The target is a PIN domain-containing protein from Cyanophyceae.

Target sequence: MDNKPPIKVIIDTNLWISFLIGKQLAGLKYLLIEKTLVPIFSPQLLNEINLVTKRPKLQKHFSQRKVQELLELLSIIGLCIEALR

Starting nanobody, numbered sequentially like the target: QVQLVESGGGLVQAGGSLRLSCAASGFTGSIAMTRWYRQAPGKEREWVAAILSLSGSTYYADSVKGRFTISRDNAKNTVYLQMNSLKPEDTAVYYCNVVEQSRYGYAEEYWGQGTQVTVSA

A model of the two together, with the target as the first chain:
Amino acid sequence: MDNKPPIKVIIDTNLWISFLIGKQLAGLKYLLIEKTLVPIFSPQLLNEINLVTKRPKLQKHFSQRKVQELLELLSIIGLCIEALR
Amino acid sequence: QVQLVESGGGLVQAGGSLRLSCAASGFTGSIAMTRWYRQAPGKEREWVAAILSLSGSTYYADSVKGRFTISRDNAKNTVYLQMNSLKPEDTAVYYCNVVEQSRYGYAEEYWGQGTQVTVSA
């Protein structure tokens, strides 16, 4: 049983892209996996991350495998809320 | 009815190995992620390892990296934690945690009863 409530946050597409480019993603993944941090997002966010990260200028900064791994993790841990549209 | 059954705990000398099992049954949705947690007496429960079902990606707490390996047998709906080079500080009750993603988009968490691991000096 988890003794601490998770911290719920809203993180937009641009910030997720910044995490993919920078060094912060590894630490963030640990927080997501242990459910210390729970992102709240609309269904459109996952599609937007997927689309934007395929732009050629961005692909030199990260592999598509890392993007798909992030999308998998977000779909498991995050709270997807239609009303955020 | 959903059941998670941990097994494989026991008493072992420092430097030894144990393999824990988490057998899952009764799930109607897809198991999306399995995690191991542990709790030593007087301490807060801490995360140990995780495996994502779709990608197979594995993650480990710094305290166990290089010593523990999480794996999954999809045919048996069972996740294993191979624990090598055990130390007295690994002594704890180990809990399996499963995240199920239902057809309706809900993620539900389930916990096992725990299995005791005791590592003697």

All structures here are computed, and each outcome reflects a predicted interface score rather than a measured affinity.

The first step mutates the binder with L54->H, Y59->E and Q101->E. L54 in CDR2 touches target E72, Y59 lies against target K29 and I33, and Q101 in CDR3 hydrogen-bonds to the backbone of target S75. The variant underperforms the starting sequence in silico. H54 keeps the leucine's contacts and E59 forms a salt bridge with K29, but E101 loses hold of the target, and binder S57 loses its hydrogen bond to target E69. The new charge pair apparently cannot offset these losses.

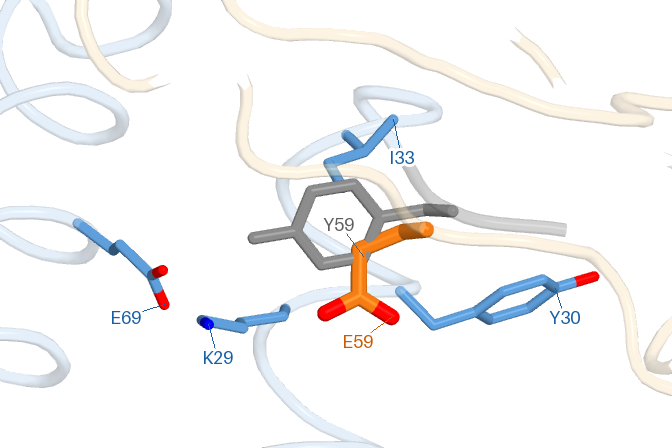
Y59->E near target K29, Y30, I33 and E69, with the old side chain gray, the new one orange and target residues blue. Here and below, any dashes link polar atoms that lie close in one sampled model; a bond that most other predictions lack is treated as absent in the text.

Next come M33->I, L52->F and L54->I. M33 in CDR1 rests on target I76 and I77, while both leucines touch target E72. By the score, the result is far inferior to the parent sequence, the best design so far. No reliable complex is predicted; branching or added bulk may fit poorly against this helix.

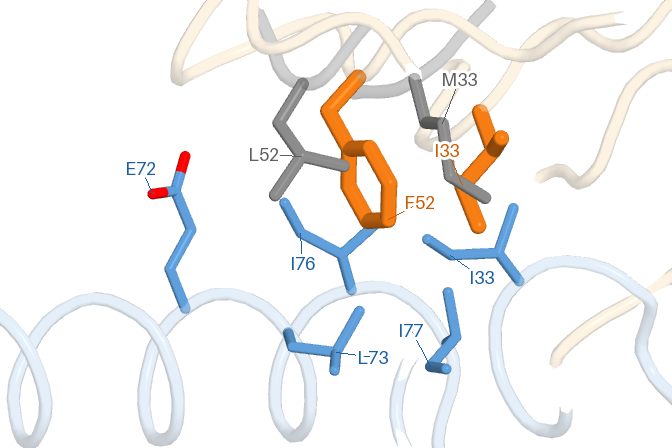
L52->F and M33->I near target I33, E72, L73, I76 and I77.

R35->N shortens a CDR1 residue that hydrogen-bonds to the backbone of target I33, and A107->Y enlarges a CDR3 residue that grazes target I76. This pair underperforms badly in silico, leaving the binder's placement uncertain. Asparagine may not reach the backbone, or tyrosine may crowd the interface.

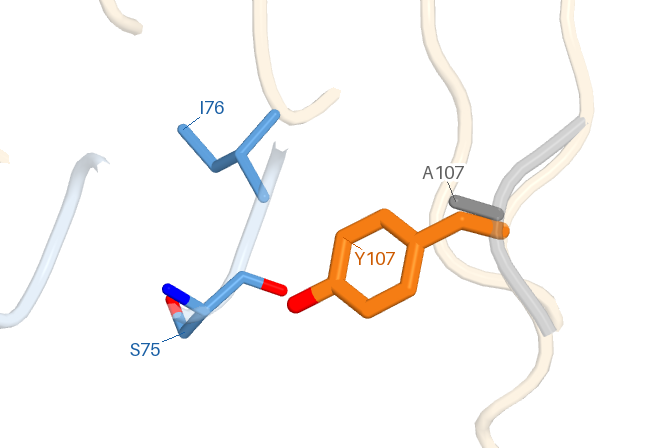
A107->Y near target S75 and I76, with the variant laid onto the earlier pose.

S53->G removes a side chain that only brushes target E72, and V99->R replaces a CDR3 valine resting on target I76. The score is essentially unchanged, and the parent sequence stays. G53 remains peripheral, while R99 keeps the I76 contact and hydrogen-bonds to its backbone. Arginine's aliphatic stem can probably stand in for valine here.

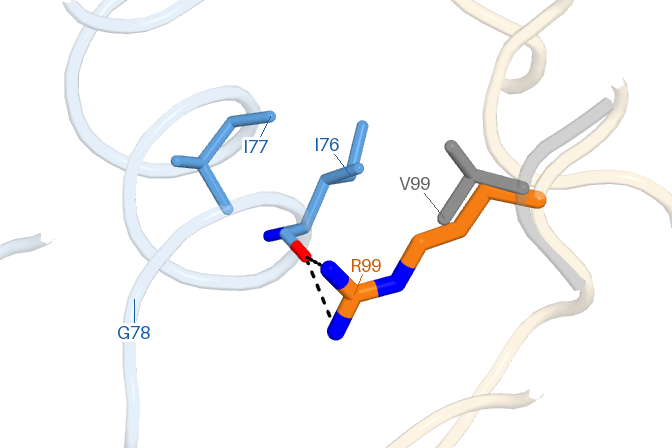
V99->R near target I76, I77 and G78.

The following step pairs S55->K with Y59->S. S55 hydrogen-bonds to target E72 through both backbone and side chain, and Y59 covers target K29 and I33. The variant proves far inferior by the score and has no dependable docked structure. Lysine may be too long for the serine's niche, and serine cannot cover the surface that a ring does.

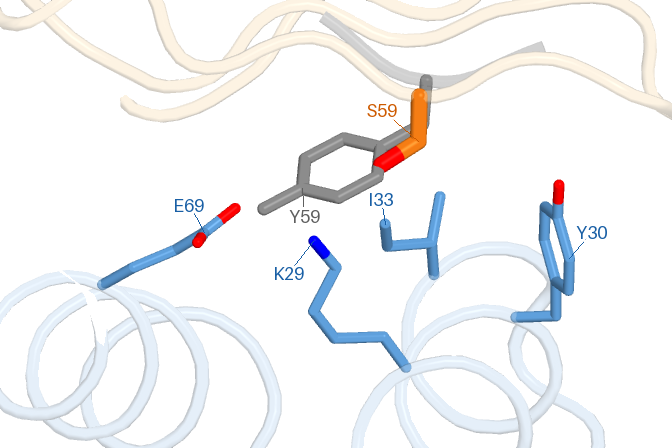
Y59->S near target K29, Y30, I33 and E69.

Now I31->T, S53->R and Q101->P enter together. I31 in CDR1 has no lasting target contact, S53 skims target E72, and Q101 bonds to the backbone of target S75. The combination outperforms the parent sequence in silico and replaces it. T31 and P101 both settle against target I76, which binder A32 leaves, while R53 stays marginal. Binder M33 gains target L73, Y106 reaches target L79, and framework Y60 makes a backbone hydrogen bond to target Y30. Better burial of the hydrophobic patch around I76 is a plausible cause, though no mutation is isolated.

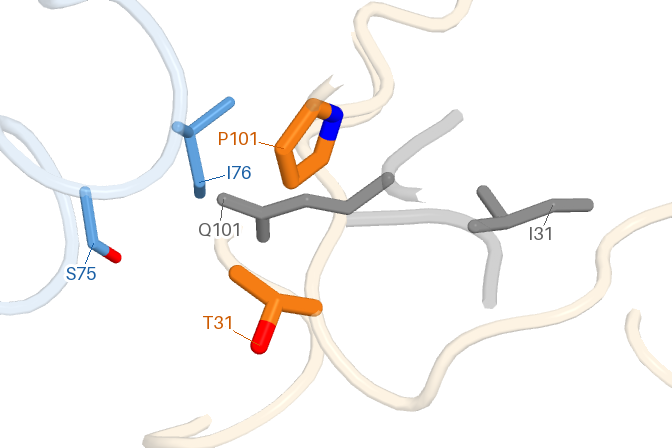
Q101->P and I31->T near target S75 and I76.

S57->K alters a CDR2 hydrogen bond partner of target E69, and G105->Y adds a ring where CDR3 passes lightly over target G78, L79 and C80. The score places this variant below the new parent sequence. Y105 reaches target I81, but K57 touches E69 without a hydrogen bond or salt bridge, and the link from binder Y60 to target Y30 disappears. The lost polar contacts may outweigh the added packing.

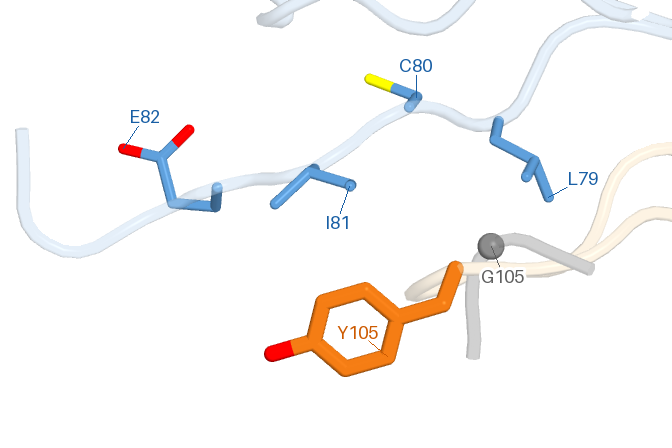
G105->Y near target L79, C80, I81 and E82.

Another step combines M33->L, L52->F and L54->Y. M33 now spans target I33, L73 and I76, and the leucines still touch target E72. In silico, the variant underperforms by a wide margin, with no credible binding mode. Keeping these positions hydrophobic is apparently not enough, although the recurring F52 could explain this result and the earlier one.

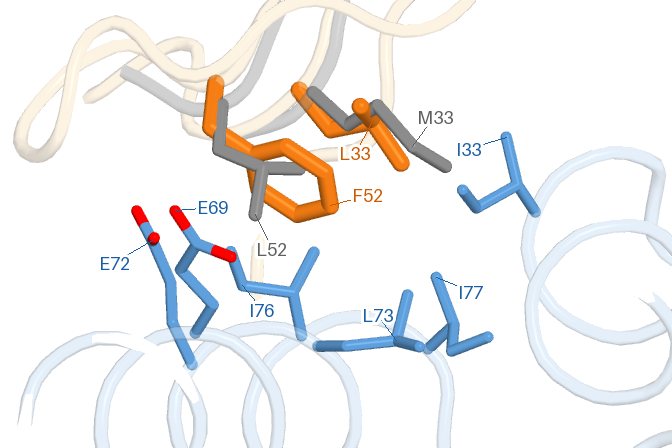
L52->F and M33->L near target I33, E72, L73, I76 and I77.

S55->P, Y106->D and E109->P affect, respectively, the hydrogen bonds to target E72, a CDR3 ring against target L79, and a CDR3 salt bridge with target K35. The outcome is greatly inferior by the score, and the complex is unresolved. Proline has no backbone NH to donate and no charge to offer K35, while aspartate suits a leucine neighbor poorly. Any of these could be responsible.

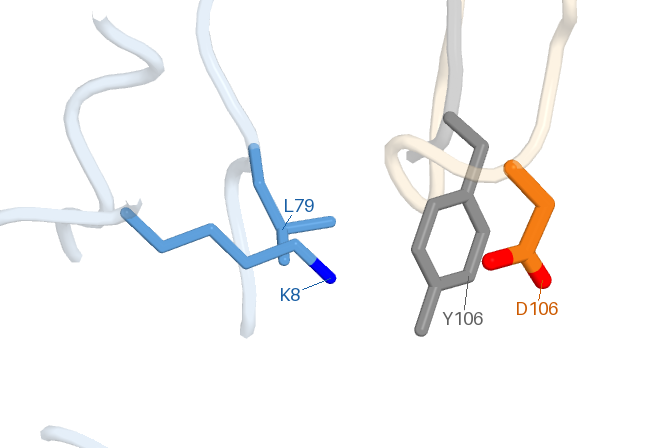
Y106->D near target K8 and L79.

With L52->K and E109->W, the binder gives up a leucine beside target E72 and the glutamate paired with target K35. It heavily underperforms the parent sequence in silico. No trustworthy pose emerges to explain why, but lysine brings charge near a partly hydrophobic surface, and tryptophan cannot form the salt bridge.

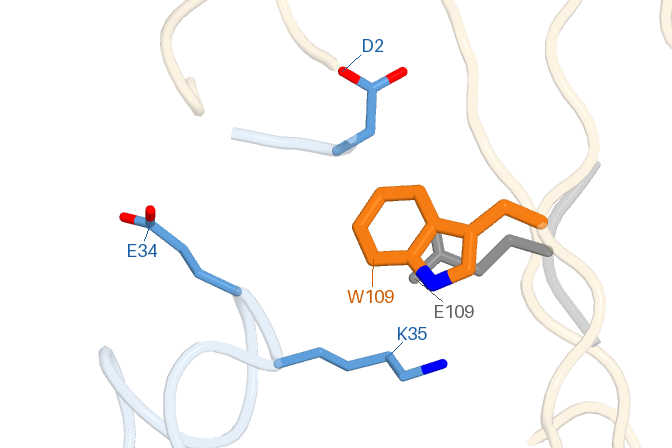
E109->W near target D2, E34 and K35, with the variant laid onto the earlier pose.

T31->I restores the original residue where threonine meets target I76, and R53->A trims an arginine at the fringe of target E72. This design is inferior by the score. A53 stays marginal, I31 disengages, and binder P101 loses I76. Binder M33 slides from target I33 and L73 to I77, while A32 returns to I76. This resembles the starting arrangement, suggesting that T31, R53 or both help seat the loops.

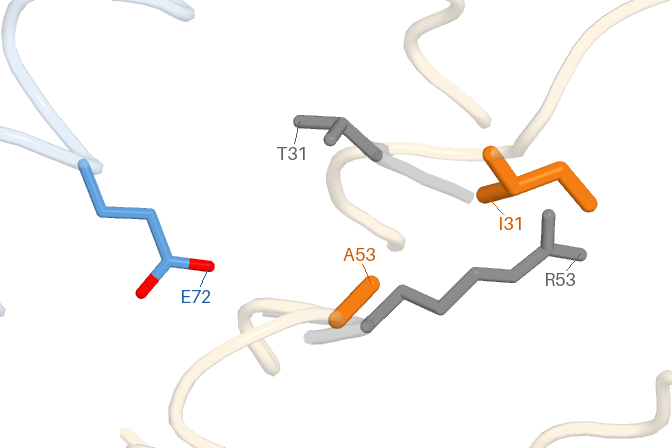
T31->I and R53->A near target E72, with the old binder laid onto the new pose.

R53->H, Y59->D and P101->Y change residues that lie, in turn, near target E72, against target K29 and I33, and on target I76. The score falls far below the parent sequence's, and the model finds no convincing placement. Aspartate could complement K29 but would cover little of I33, and tyrosine may disturb a loop shaped by proline.

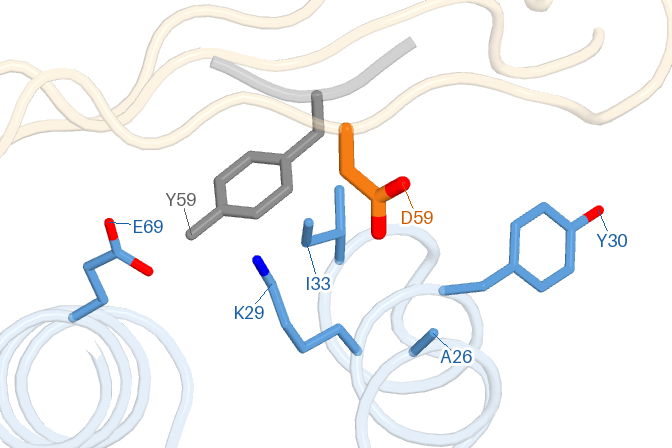
Y59->D near target A26, K29, Y30, I33 and E69.

S55->N and E109->D are conservative mutations of the residues that hydrogen-bond to target E72 and pair with target K35. Together they underperform sharply in silico, with no secure docking prediction. Geometry may be the reason: asparagine is larger than serine, and aspartate is a methylene shorter than glutamate.

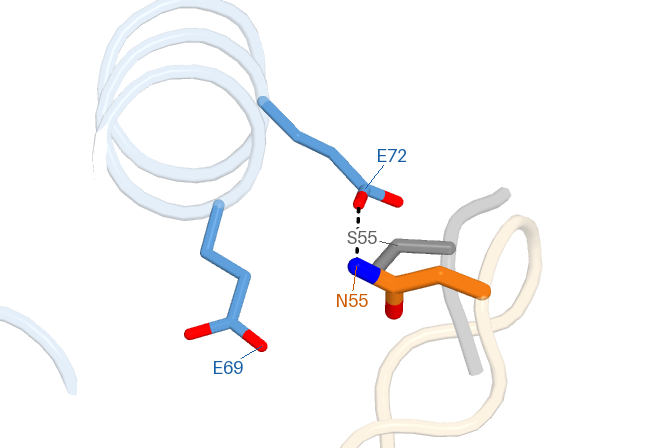
S55->N near target E69 and E72.

S55->T adds a methyl group to the serine bonded to target E72, while G105->H places a ring near target L79. This variant is superior by the score and becomes the parent sequence. T55 keeps the E72 hydrogen bonds, adds a backbone hydrogen bond with target R65, and nestles against target Q68 and E69. H105 only skirts L79, although binder Y104 gains target E82 and Y106 shifts from L79 to target P6. The contacts point to threonine, which retains the hydroxyl that lysine, proline and asparagine lack, but histidine may contribute.

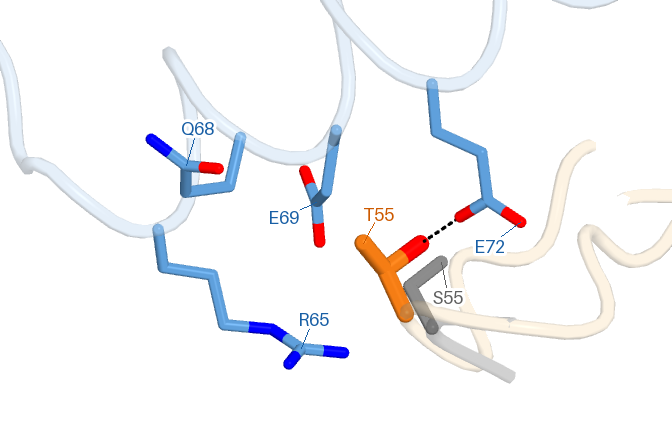
S55->T near target R65, Q68, E69 and E72.

M33->I, R53->G and S57->G follow. M33 contacts target I33, L73 and I76, R53 now makes a backbone hydrogen bond to target E72, and S57 touches target E69. The trio scores as far inferior. G53 keeps its bond, but the new isoleucine trades target I33 and L73 for I77, and G57 retains little contact. Binder T31 loses I76 and framework K65 loses its bond to target Y30, despite new E69 contacts from L52 and Y59. Methionine's reach may matter, and the glycines may loosen CDR2.

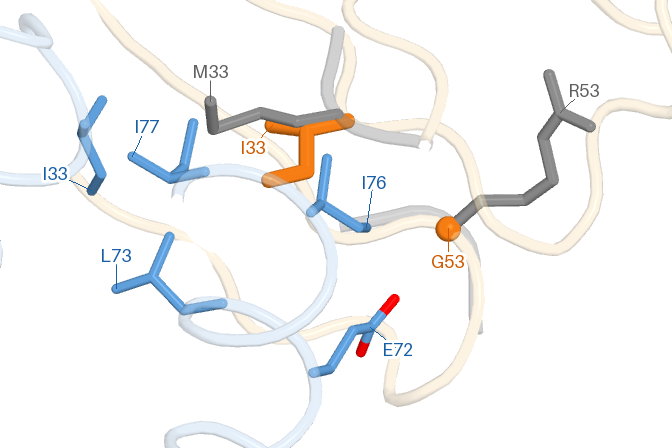
M33->I and R53->G near target I33, E72, L73, I76 and I77.

In CDR3, R103->P removes a salt bridge with target E82, and A107->S adds a hydroxyl where the backbone already bonds to target K35. The pair outperforms the parent sequence in silico and is carried forward. P103 makes no persistent contact, but S107 bonds to K35 through both side chain and backbone, and binder T31 gains a hydrogen bond to target E72. These bonds, perhaps with a stiffer loop, seem to outweigh the salt bridge.

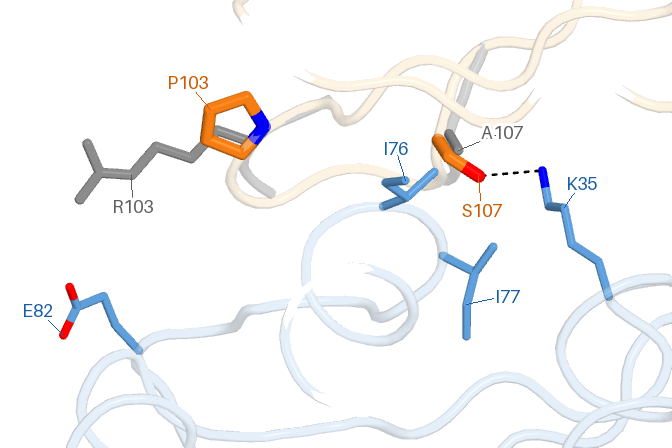
A107->S and R103->P near target K35, I76, I77 and E82.

V99->R and P101->K replace nonpolar residues resting on target I76 with positive ones. The variant markedly underperforms in silico. R99 again touches I76 and bonds to its backbone, but now sits near the like charge of target K35, and K101 bonds to the backbone of target S75 in place of the proline's packing. Binder T31 loses its E72 bond, and M33 loses target I33 and L73. Since R99 was tolerated earlier, losing proline or accumulating positive charge is the likelier cause.

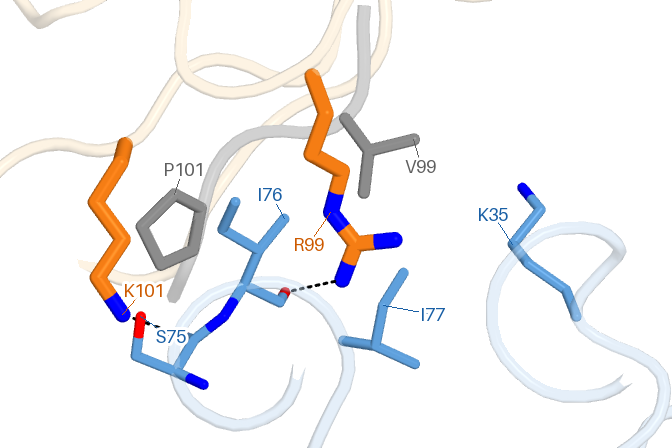
V99->R and P101->K near target K35, S75, I76 and I77.

The best design carries I31->T, S53->R, S55->T, Q101->P, R103->P, G105->H and A107->S. It is far superior to the start by the score, and its interface is predicted with confidence.

Final sequence: QVQLVESGGGLVQAGGSLRLSCAASGFTGSTAMTRWYRQAPGKEREWVAAILRLTGSTYYADSVKGRFTISRDNAKNTVYLQMNSLKPEDTAVYYCNVVEPSPYHYSEEYWGQGTQVTVSA

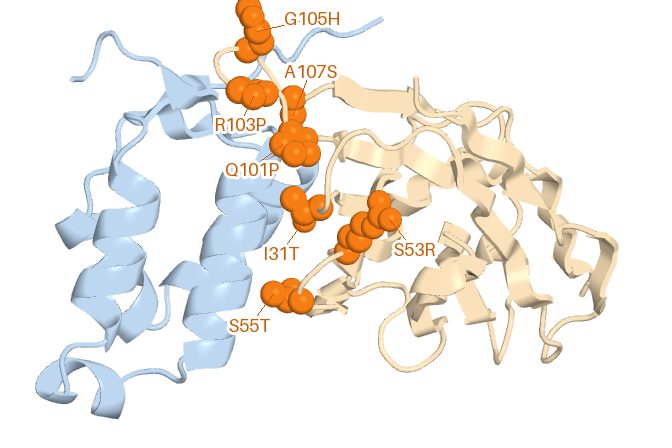
The final complex, with the target pale blue, the binder pale orange and side chains that differ from the start as orange spheres.

The predictions favor nonpolar cover over target I33, L73 and I76, supplied by flexible M33, by L52 and Y59, and by compact V99 and P101. Around target E72, they favor small hydroxyl side chains at binder positions 31 and 55, with L54 alongside. Target K35 is best served by serine at 107 and glutamate at 109. Binder R35 bonds to the backbone of target I33, framework W47, Y60 and K65 hold target Y30, and the CDR3 tyrosines Y104 and Y106 reach target E82, K8, V38 and L79.

The predictions disfavor replacing M33 or Y59, putting bulk or charge at 52, losing the hydroxyl at 55 or the glutamate at 109, and crowding positive charge at 99 and 101. Because mutations always came in groups, these preferences remain inferences.